The binder covers a largely helical patch on profilin, an actin-binding protein, here from Parachela. A helix near the start of the chain, another near its end and the neighboring loops offer a mix of polar groups, exposed backbone and hydrophobic side chains.

Target sequence: MSWQDYVNNNLLGTGTCTGAAIAGHDGNIWAEGGDIAGRVTQAELTKISNAFNDPSGFQADGVRIGGDRYIYLTSDGTVMRIKKGAGGAIIVKTGQAIILATYNDTIQPGQCSVVVEKLGDYLKSVGY

Starting nanobody (VHH) sequence: EVQLVESGGGLVQAGGSLRLSCVASGITISDDILAWYRQPPGNERDWVATISEDFLNYADSVKGRFTVSRDNAKNTLYLQMNSLEPEDTATYYCWDFLTQIWGQGTLVTVSS

Predicted structure:
């Protein structure tokens, strides 16, 4: 199973996400797909990874994904939730990875959250 | 050992119905995310539907015609396919989110 298979099957292929990326904590993209592919950057993902320890910059300035500004809502050190209009994103940080998924106004945030968190828990259980 | 075994495929006329089954062993489906995919002849595998404890989603092409359900006591996932069209012809696979395992597939052929 490749990292691209996780993006394609576990995120995009569940009907709960319109874009997705999996990256290391250094922002290096392991796989990407959907509406953020080719747009989300290493710099953006690095900043997201670091913000789990200190989200104060995101509270003030919002979160950039593919250049788009999202409003920071909450994080608990593991799961970060952000909004852009009726859409948004769910981000999970594991031991080695950042899982990012975006959703639009046809998807309930809780559905996206279930999928991203379940993948995050699985990756943690197998050493990532 | 985790296994997923699909059954219920066959030949059906357009407008007809079929129910597919996916029997799981080695996992408990009640707290899992499970999906149906299909692979039309000569094409890539396409997502059909996903079921979890919390939600149920369908691809636009099957909404209103297909219904996913599960029987936790039998550890079985179902796909009820109604109003079948020739473009629904494909090998149908079930897939387990947690283990990443695919079933072997069951062929559905819809004739006009």
């Amino acid at each position: 199973m490749s990292w691209q298979d996780y993006v394609n099957n576990n995120l995009l292929g569940t009907g709960t996400c319109t874009g997705a990326a999996i990256a290391g904590h250094d922002g290096n993209i392991w796989a990407e797909g959907g509406d953020i592919a080719g747009r989300v950057t290493q710099a953006e993902l690095t900043k997201i990874s670091n913000a789990f320890n200190d989200p104060s910059g995101f509270q003030a300035d919002g979160v950039r994904i593919g250049g788009d500004r999202y409003i920071y809502l909450t994080s608990d050190g593991t799961v970060m939730r952000i909004k852009k209009g009726a859409g948004g994103a769910i981000i999970v940080k594991t031991g080695q990875a950042i899982i990012l998924a975006t959703y639009n106004d046809t998807i309930q945030p809780g559905q996206c959250s279930v999928v991203v968190e379940k993948l995050g828990d699985y990756l943690k259980s197998v050493g990532y | 050992e985790v296994q997923l075994v699909e059954s219920g495929g066959g030949l059906v006329q357009a407008g007809g119905s079929l129910r597919l089954s996916c029997v799981a062993s080695g996992i408990t489906i009640s707290d899992d995310i499970l999906a149906w995919y299909r692979q039309p002849p000569g094409n890539e595998r396409d997502w059909v539907a996903t079921i979890s404890e919390d939600f149920l989603n369908y691809a636009d092409s099957v909404k209103g015609r297909f219904t996913v359900s599960r029987d936790n006591a039998k550890n079985t996932l179902y796909l009820q396919m109604n109003s079948l069209e020739p473009e629904d012809t494909a090998t149908y696979y079930c897939w387990d989110f947690l283990t990443q395992i695919w079933g072997q597939g069951t062929l559905v052929t819809v004739s006009s």

Residues are numbered sequentially along each chain, not by an antibody scheme. All structures and binding effects here are computed predictions rather than measurements. Each mutant is built on and compared with the working design, the best so far, which is initially the starting nanobody.

## Mutant 1

The binder's Phe97, in CDR3, rests against target Asn10, Thr14, Val115, Lys118 and Leu119, and its backbone hydrogen-bonds to Asn10. Is the prediction for F97I a gain, a loss or no change?

A large loss, with no reliable placement of the binder. Phenylalanine spans both helices, and in this setting the shorter isoleucine probably leaves a gap.

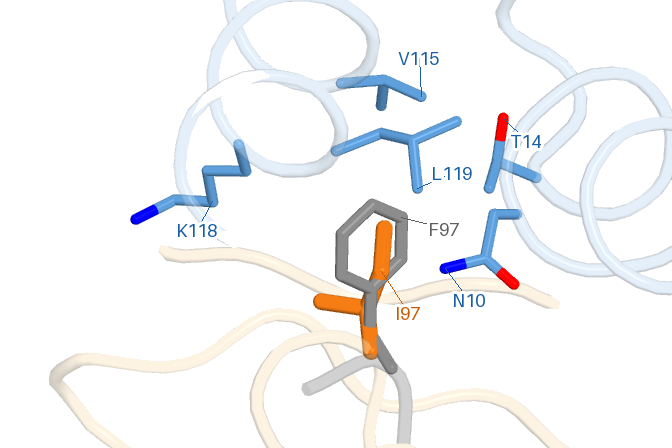
F97I beside target Asn10, Thr14, Val115, Lys118 and Leu119, with the old side chain gray, the new one orange and target residues blue. Only one of the repeated predictions is pictured each time, with dashes for its possible hydrogen bonds; only those that persist from model to model count as bonds in the text.

## Mutant 2

In CDR2, Thr50 touches target Thr14 and hydrogen-bonds to its backbone. Does T50H leave predicted binding unchanged?

No, it falls sharply, and no dependable complex emerges. Histidine can form hydrogen bonds, but its ring is probably too bulky for so close an approach.

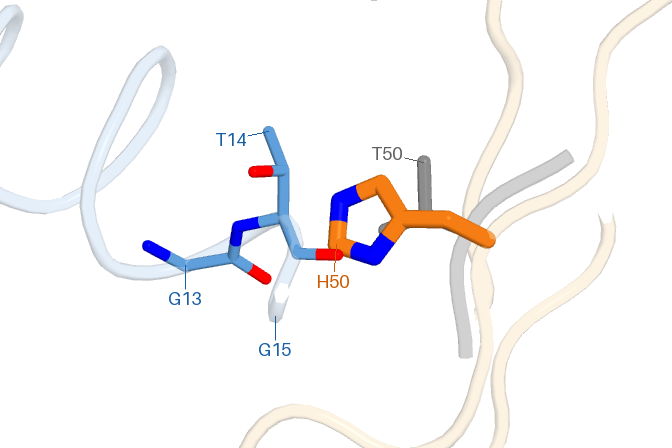
T50H beside target Gly13, Thr14 and Gly15.

## Mutant 3

Ile33 in CDR1 touches target Lys118, and Asp54 in CDR2 touches Val114. In CDR3, Phe97 spans the helices and Leu98 grazes Lys118 and Tyr122. After I33L+D54Y+F97P+L98I, is the binder expected to attach better?

No, far less well, and its position is uncertain. Proline removes both the ring and the backbone NH at 97, a plausible cause, although no substitution is isolated.

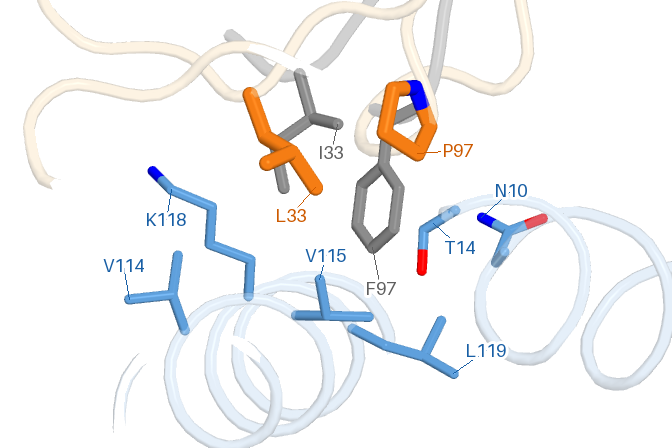
F97P and I33L with target Asn10, Thr14, Val114, Val115, Lys118 and Leu119.

## Mutant 4

Gln100, in CDR3, lies against target Met1 and Tyr6 and hydrogen-bonds to Asn10. Does Q100N improve predicted binding?

Yes, it goes up, and this becomes the working design. Asn100 gives up Tyr6, keeps Met1 and hydrogen-bonds to both Asn9 and Asn10. Elsewhere, binder Trp95 gains contact with Thr14, while binder Tyr37 and Trp47 lose hydrogen bonds to the backbone of Asn9 and Gly13, respectively. The shorter amide seems better placed for the target's asparagines.

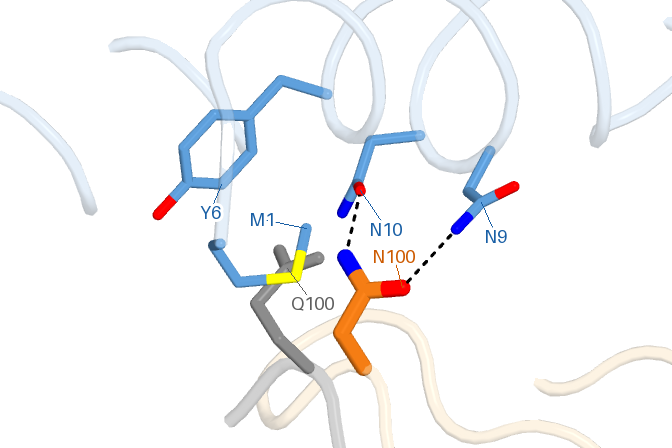
Q100N beside target Met1, Tyr6, Asn9 and Asn10.

## Mutant 5

Ile33 now touches target Val115 and Lys118, Ser52 and Glu53 in CDR2 have no lasting contacts, and Asn100 bonds to Asn9 and Asn10. Does I33T+S52I+E53D+N100Q bring a predicted gain, loss or no change?

A large loss, without a trustworthy binding arrangement. Undoing the previous gain and putting polar threonine beside Val115 could both contribute, but the effects cannot be separated.

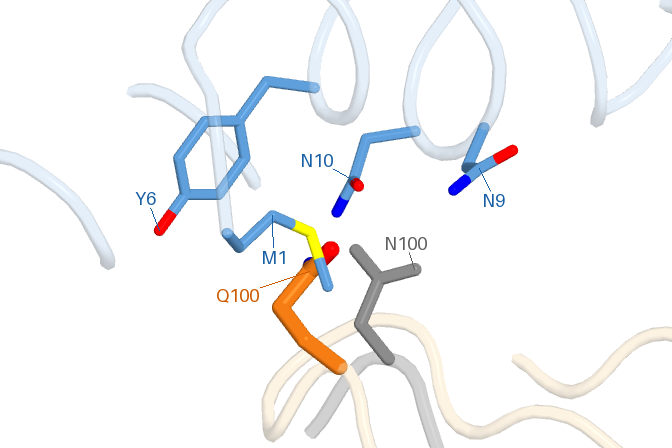
N100Q beside target Met1, Tyr6, Asn9 and Asn10.

## Mutant 6

With Asn100 in place, Phe97 still reaches from target Asn10 and Thr14 to Val115, Lys118 and Leu119. Does F97I leave modelled binding unchanged here?

No, it drops steeply, and again the binder finds no convincing position. Asn100 apparently cannot make up for the ring's lost reach.

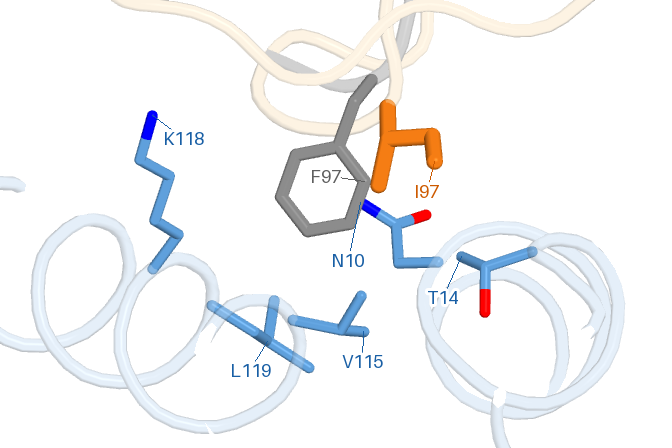
F97I with target Asn10, Thr14, Val115, Lys118 and Leu119.

## Mutant 7

Asn57, in CDR2, hydrogen-bonds to target Gln111 and the backbone of Gly15. Is the binder predicted to attach better after N57R?

Yes, much better, and the substitution joins the working design. Arg57 keeps those partners, adds hydrogen bonds to the side chain and backbone of Thr106, and leans on Ile107, though binder Phe55 loses Val115. In this orientation, arginine's length and hydrogen-bond donors probably let it engage a loop beyond asparagine's reach.

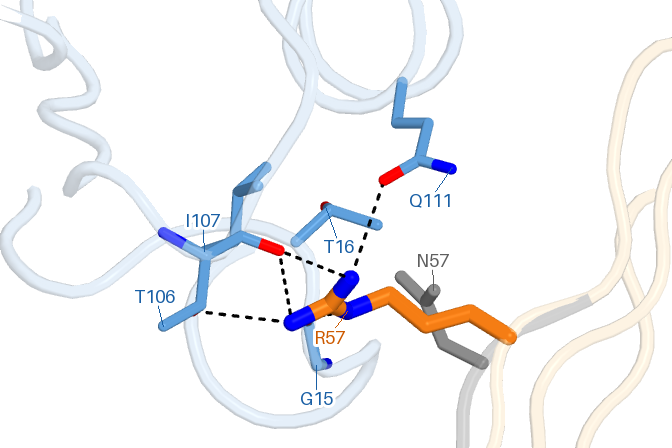
N57R among target Gly15, Thr16, Thr106, Ile107 and Gln111.

## Mutant 8

Leu98 sits against target Lys118. Does L98W strengthen predicted binding?

No, it stays about the same, so the working design keeps leucine. Trp98 touches Tyr122 as well as Lys118, and binder Asn100 settles against Asn9, but Phe97 loses Val115. These changes may roughly cancel.

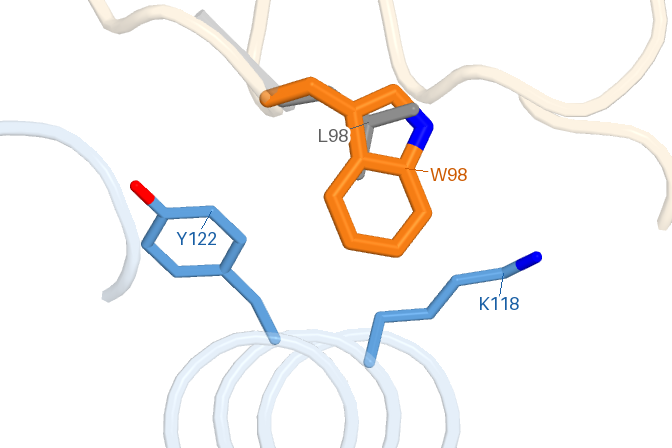
L98W beside target Lys118 and Tyr122.

## Mutant 9

Ser52 brushes target Val114, Arg57 engages Gly15, Thr106, Ile107 and Gln111, Phe97 spans the helices, and Leu98 touches Lys118. Is S52A+R57A+F97I+L98W computed to be a gain, a loss or no change?

A gain, and all four substitutions enter the working design. The binder shifts. Ile97 lies against Asn9, Asn10 and Thr14, while Trp98 covers Asn10, Lys118, Leu119 and Tyr122. Ala52 has no stable contact, and Ala57 only skims Thr16 and Gln111.

Elsewhere, binder Phe55 regains Val115, the Leu56 backbone hydrogen-bonds to Gln111, and Trp95 meets Gly13. Binder Asp31 loses its backbone bond to Lys118, Ile33 leaves Val115, and Tyr37 stops resting on Gly13. Tryptophan seems to take over part of phenylalanine's role, which would explain why isoleucine is now tolerated, but the gain belongs to the combination.

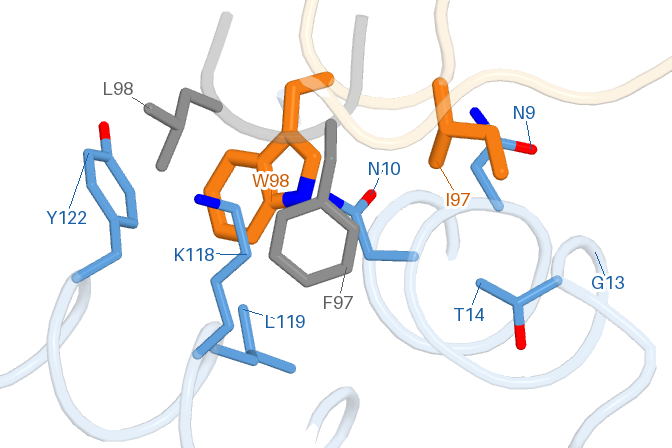
F97I and L98W with target Asn9, Asn10, Gly13, Thr14, Lys118, Leu119 and Tyr122.

## Mutant 10

Trp98 now contacts target Asn10, Lys118, Leu119 and Tyr122. Does W98L leave predicted binding unchanged?

No, it goes far down, with no reliable complex. Leucine serves beside Phe97, but beside Ile97 it leaves neither position aromatic. The surface around Lys118 and Leu119 appears to need a ring from one of them.

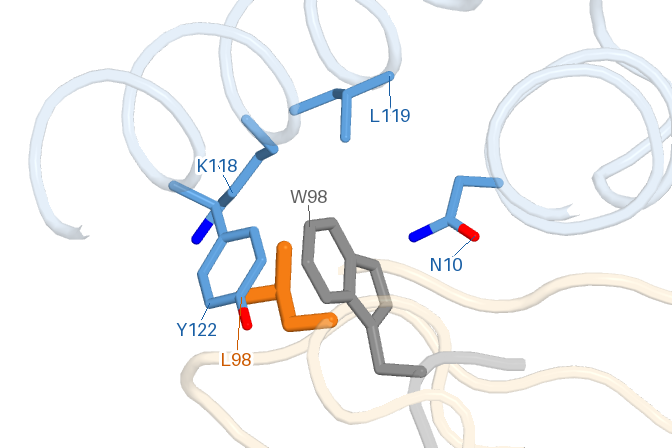
W98L with target Asn10, Lys118, Leu119 and Tyr122.

## Mutant 11

Thr50 bonds to the backbone of target Thr14, the Leu56 backbone bonds to Gln111, Ala57 skims Thr16 and Gln111, and Trp98 bridges the helices. After T50I+L56G+A57L+W98Q, is attachment expected to improve?

No, it is much poorer, and the binder cannot be placed with confidence. Losing the hydroxyl at 50 and the ring at 98 are likely costs, though neither can be singled out.

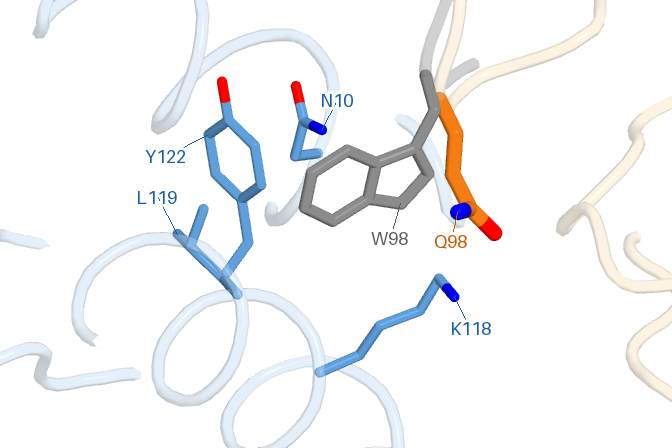
W98Q, laid onto the working design's pose, with target Asn10, Lys118, Leu119 and Tyr122.

## Mutant 12

Asn100 now makes only glancing contact with target Met1 and Asn9. Does N100Y make for better predicted binding?

No, it is far worse, and no credible arrangement is found. The faint existing contacts do not explain this, but tyrosine may be too large to fit beside the target's first helix.

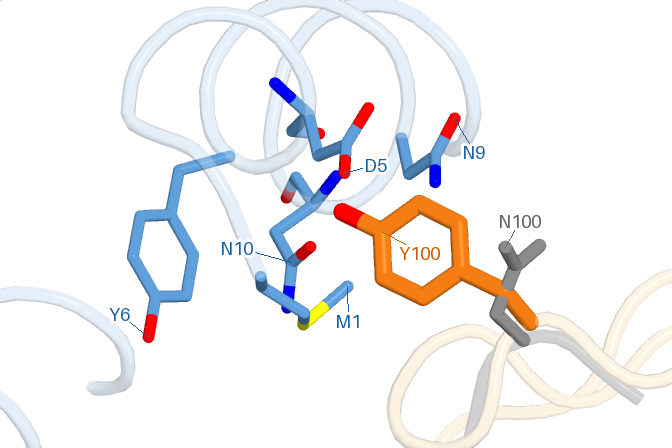
N100Y, laid onto the working design's pose, with target Met1, Asp5, Tyr6, Asn9 and Asn10.

## Mutant 13

Ala57 lightly touches target Thr16 and Gln111. Do the predictions show a gain, a loss or no change from A57R?

A large loss. Arg57 recovers its hydrogen bonds to Gly15 and Thr106 and its contact with Ile107, but not its bond to Gln111. Binder Trp47 loses both its packing and its hydrogen bond with Thr14, and Phe55 loses Val115. In the shifted orientation, accommodating arginine seems to cost more than it brings.

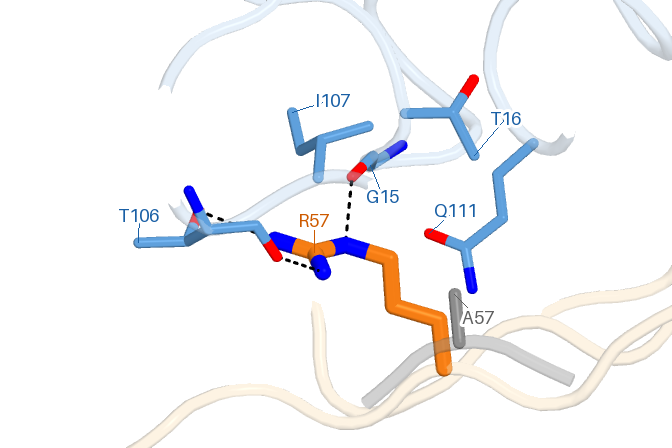
A57R among target Gly15, Thr16, Thr106, Ile107 and Gln111.

## Mutant 14

Phe55, in CDR2, nestles among target Thr16, Gln111, Val114 and Val115. Is predicted binding unchanged by F55W?

No, it declines steeply. Trp55 touches the same residues, so the contacts do not explain the drop; the larger ring may simply fit less well.

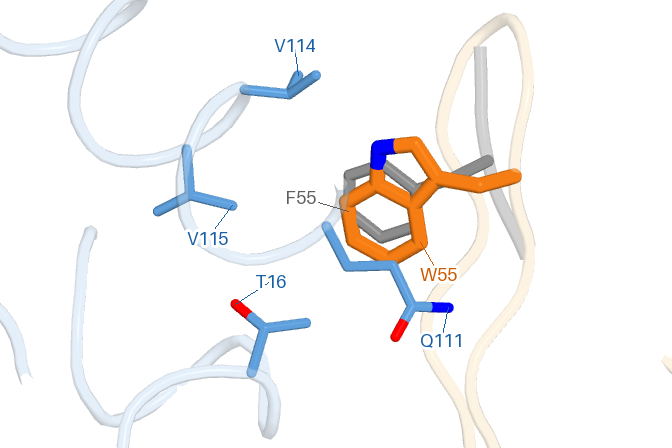
F55W among target Thr16, Gln111, Val114 and Val115.

## Mutant 15

Trp95, in CDR3, lies against target Asn9 and Gly13. Does the modelled binder attach better after W95G?

No, far less well, and its placement becomes unreliable. Glycine removes a broad surface that can lie close to Gly13, and it may also loosen CDR3.

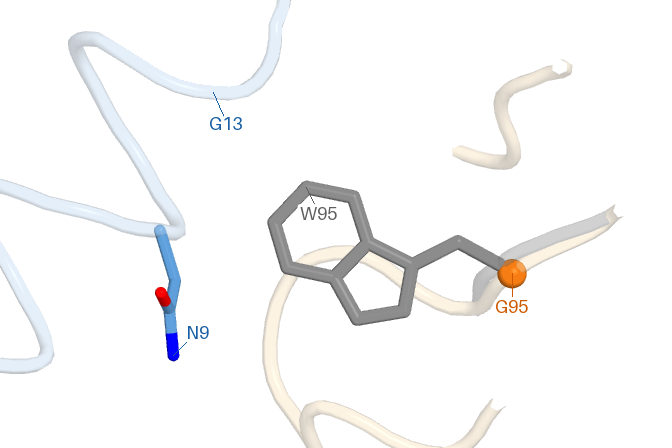
W95G, laid onto the working design's pose, with target Asn9 and Gly13.

## Mutant 16

Phe55 occupies the site formed by target Thr16, Gln111, Val114 and Val115. Does F55V raise predicted binding?

No, it is much weaker, with no dependable complex. Valine is hydrophobic but probably too short to fill the site. Together with the tryptophan result, this suggests a narrow size preference.

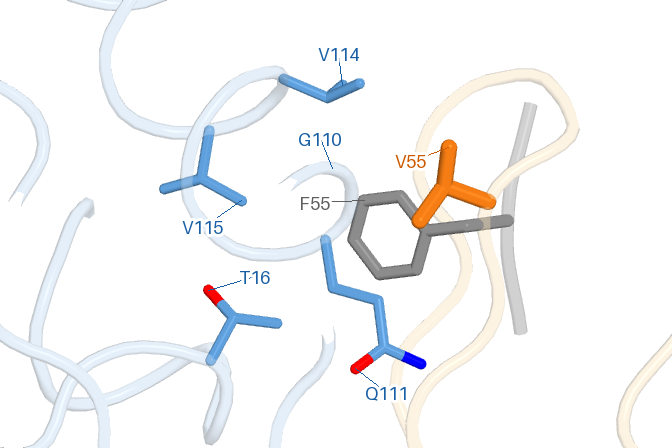
F55V with target Thr16, Gly110, Gln111, Val114 and Val115.

## What this target wants

The best design is mutant 9, which differs from the start by S52A+N57A+F97I+L98W+Q100N. It is predicted to bind far better than the start, with a confidently modelled interface.

Final sequence: EVQLVESGGGLVQAGGSLRLSCVASGITISDDILAWYRQPPGNERDWVATIAEDFLAYADSVKGRFTVSRDNAKNTLYLQMNSLEPEDTATYYCWDIWTNIWGQGTLVTVSS

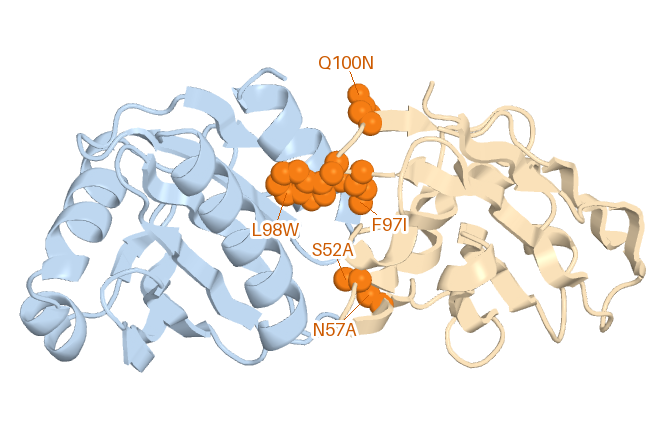
The final complex, with the target pale blue, the binder pale orange and side chains that differ from the start as orange spheres.

The predictions favor an aromatic ring from CDR3 against target Lys118 and Leu119, supplied by Phe97 or, in the best design, by Trp98 beside Ile97. They also favor phenylalanine at binder position 55, against Val114 and Val115, and tryptophan at 95, over Asn9 and Gly13.

The target backbone at Gly13 and Thr14 hydrogen-bonds to binder Thr50 and framework residues Tyr37 and Trp47; of these, only 50 is varied, and its small hydroxyl side chain is preferred. Compact asparagine does best at 100. Position 57 depends on its context, with arginine favored before the binder shifts and alanine afterward.

The predictions argue against removing the rings from both 97 and 98, stripping the side chain from 95, resizing 55, or adding bulk at 50 or 100. A substitution that helps or hurts in one design needs rechecking once the rest of the interface changes.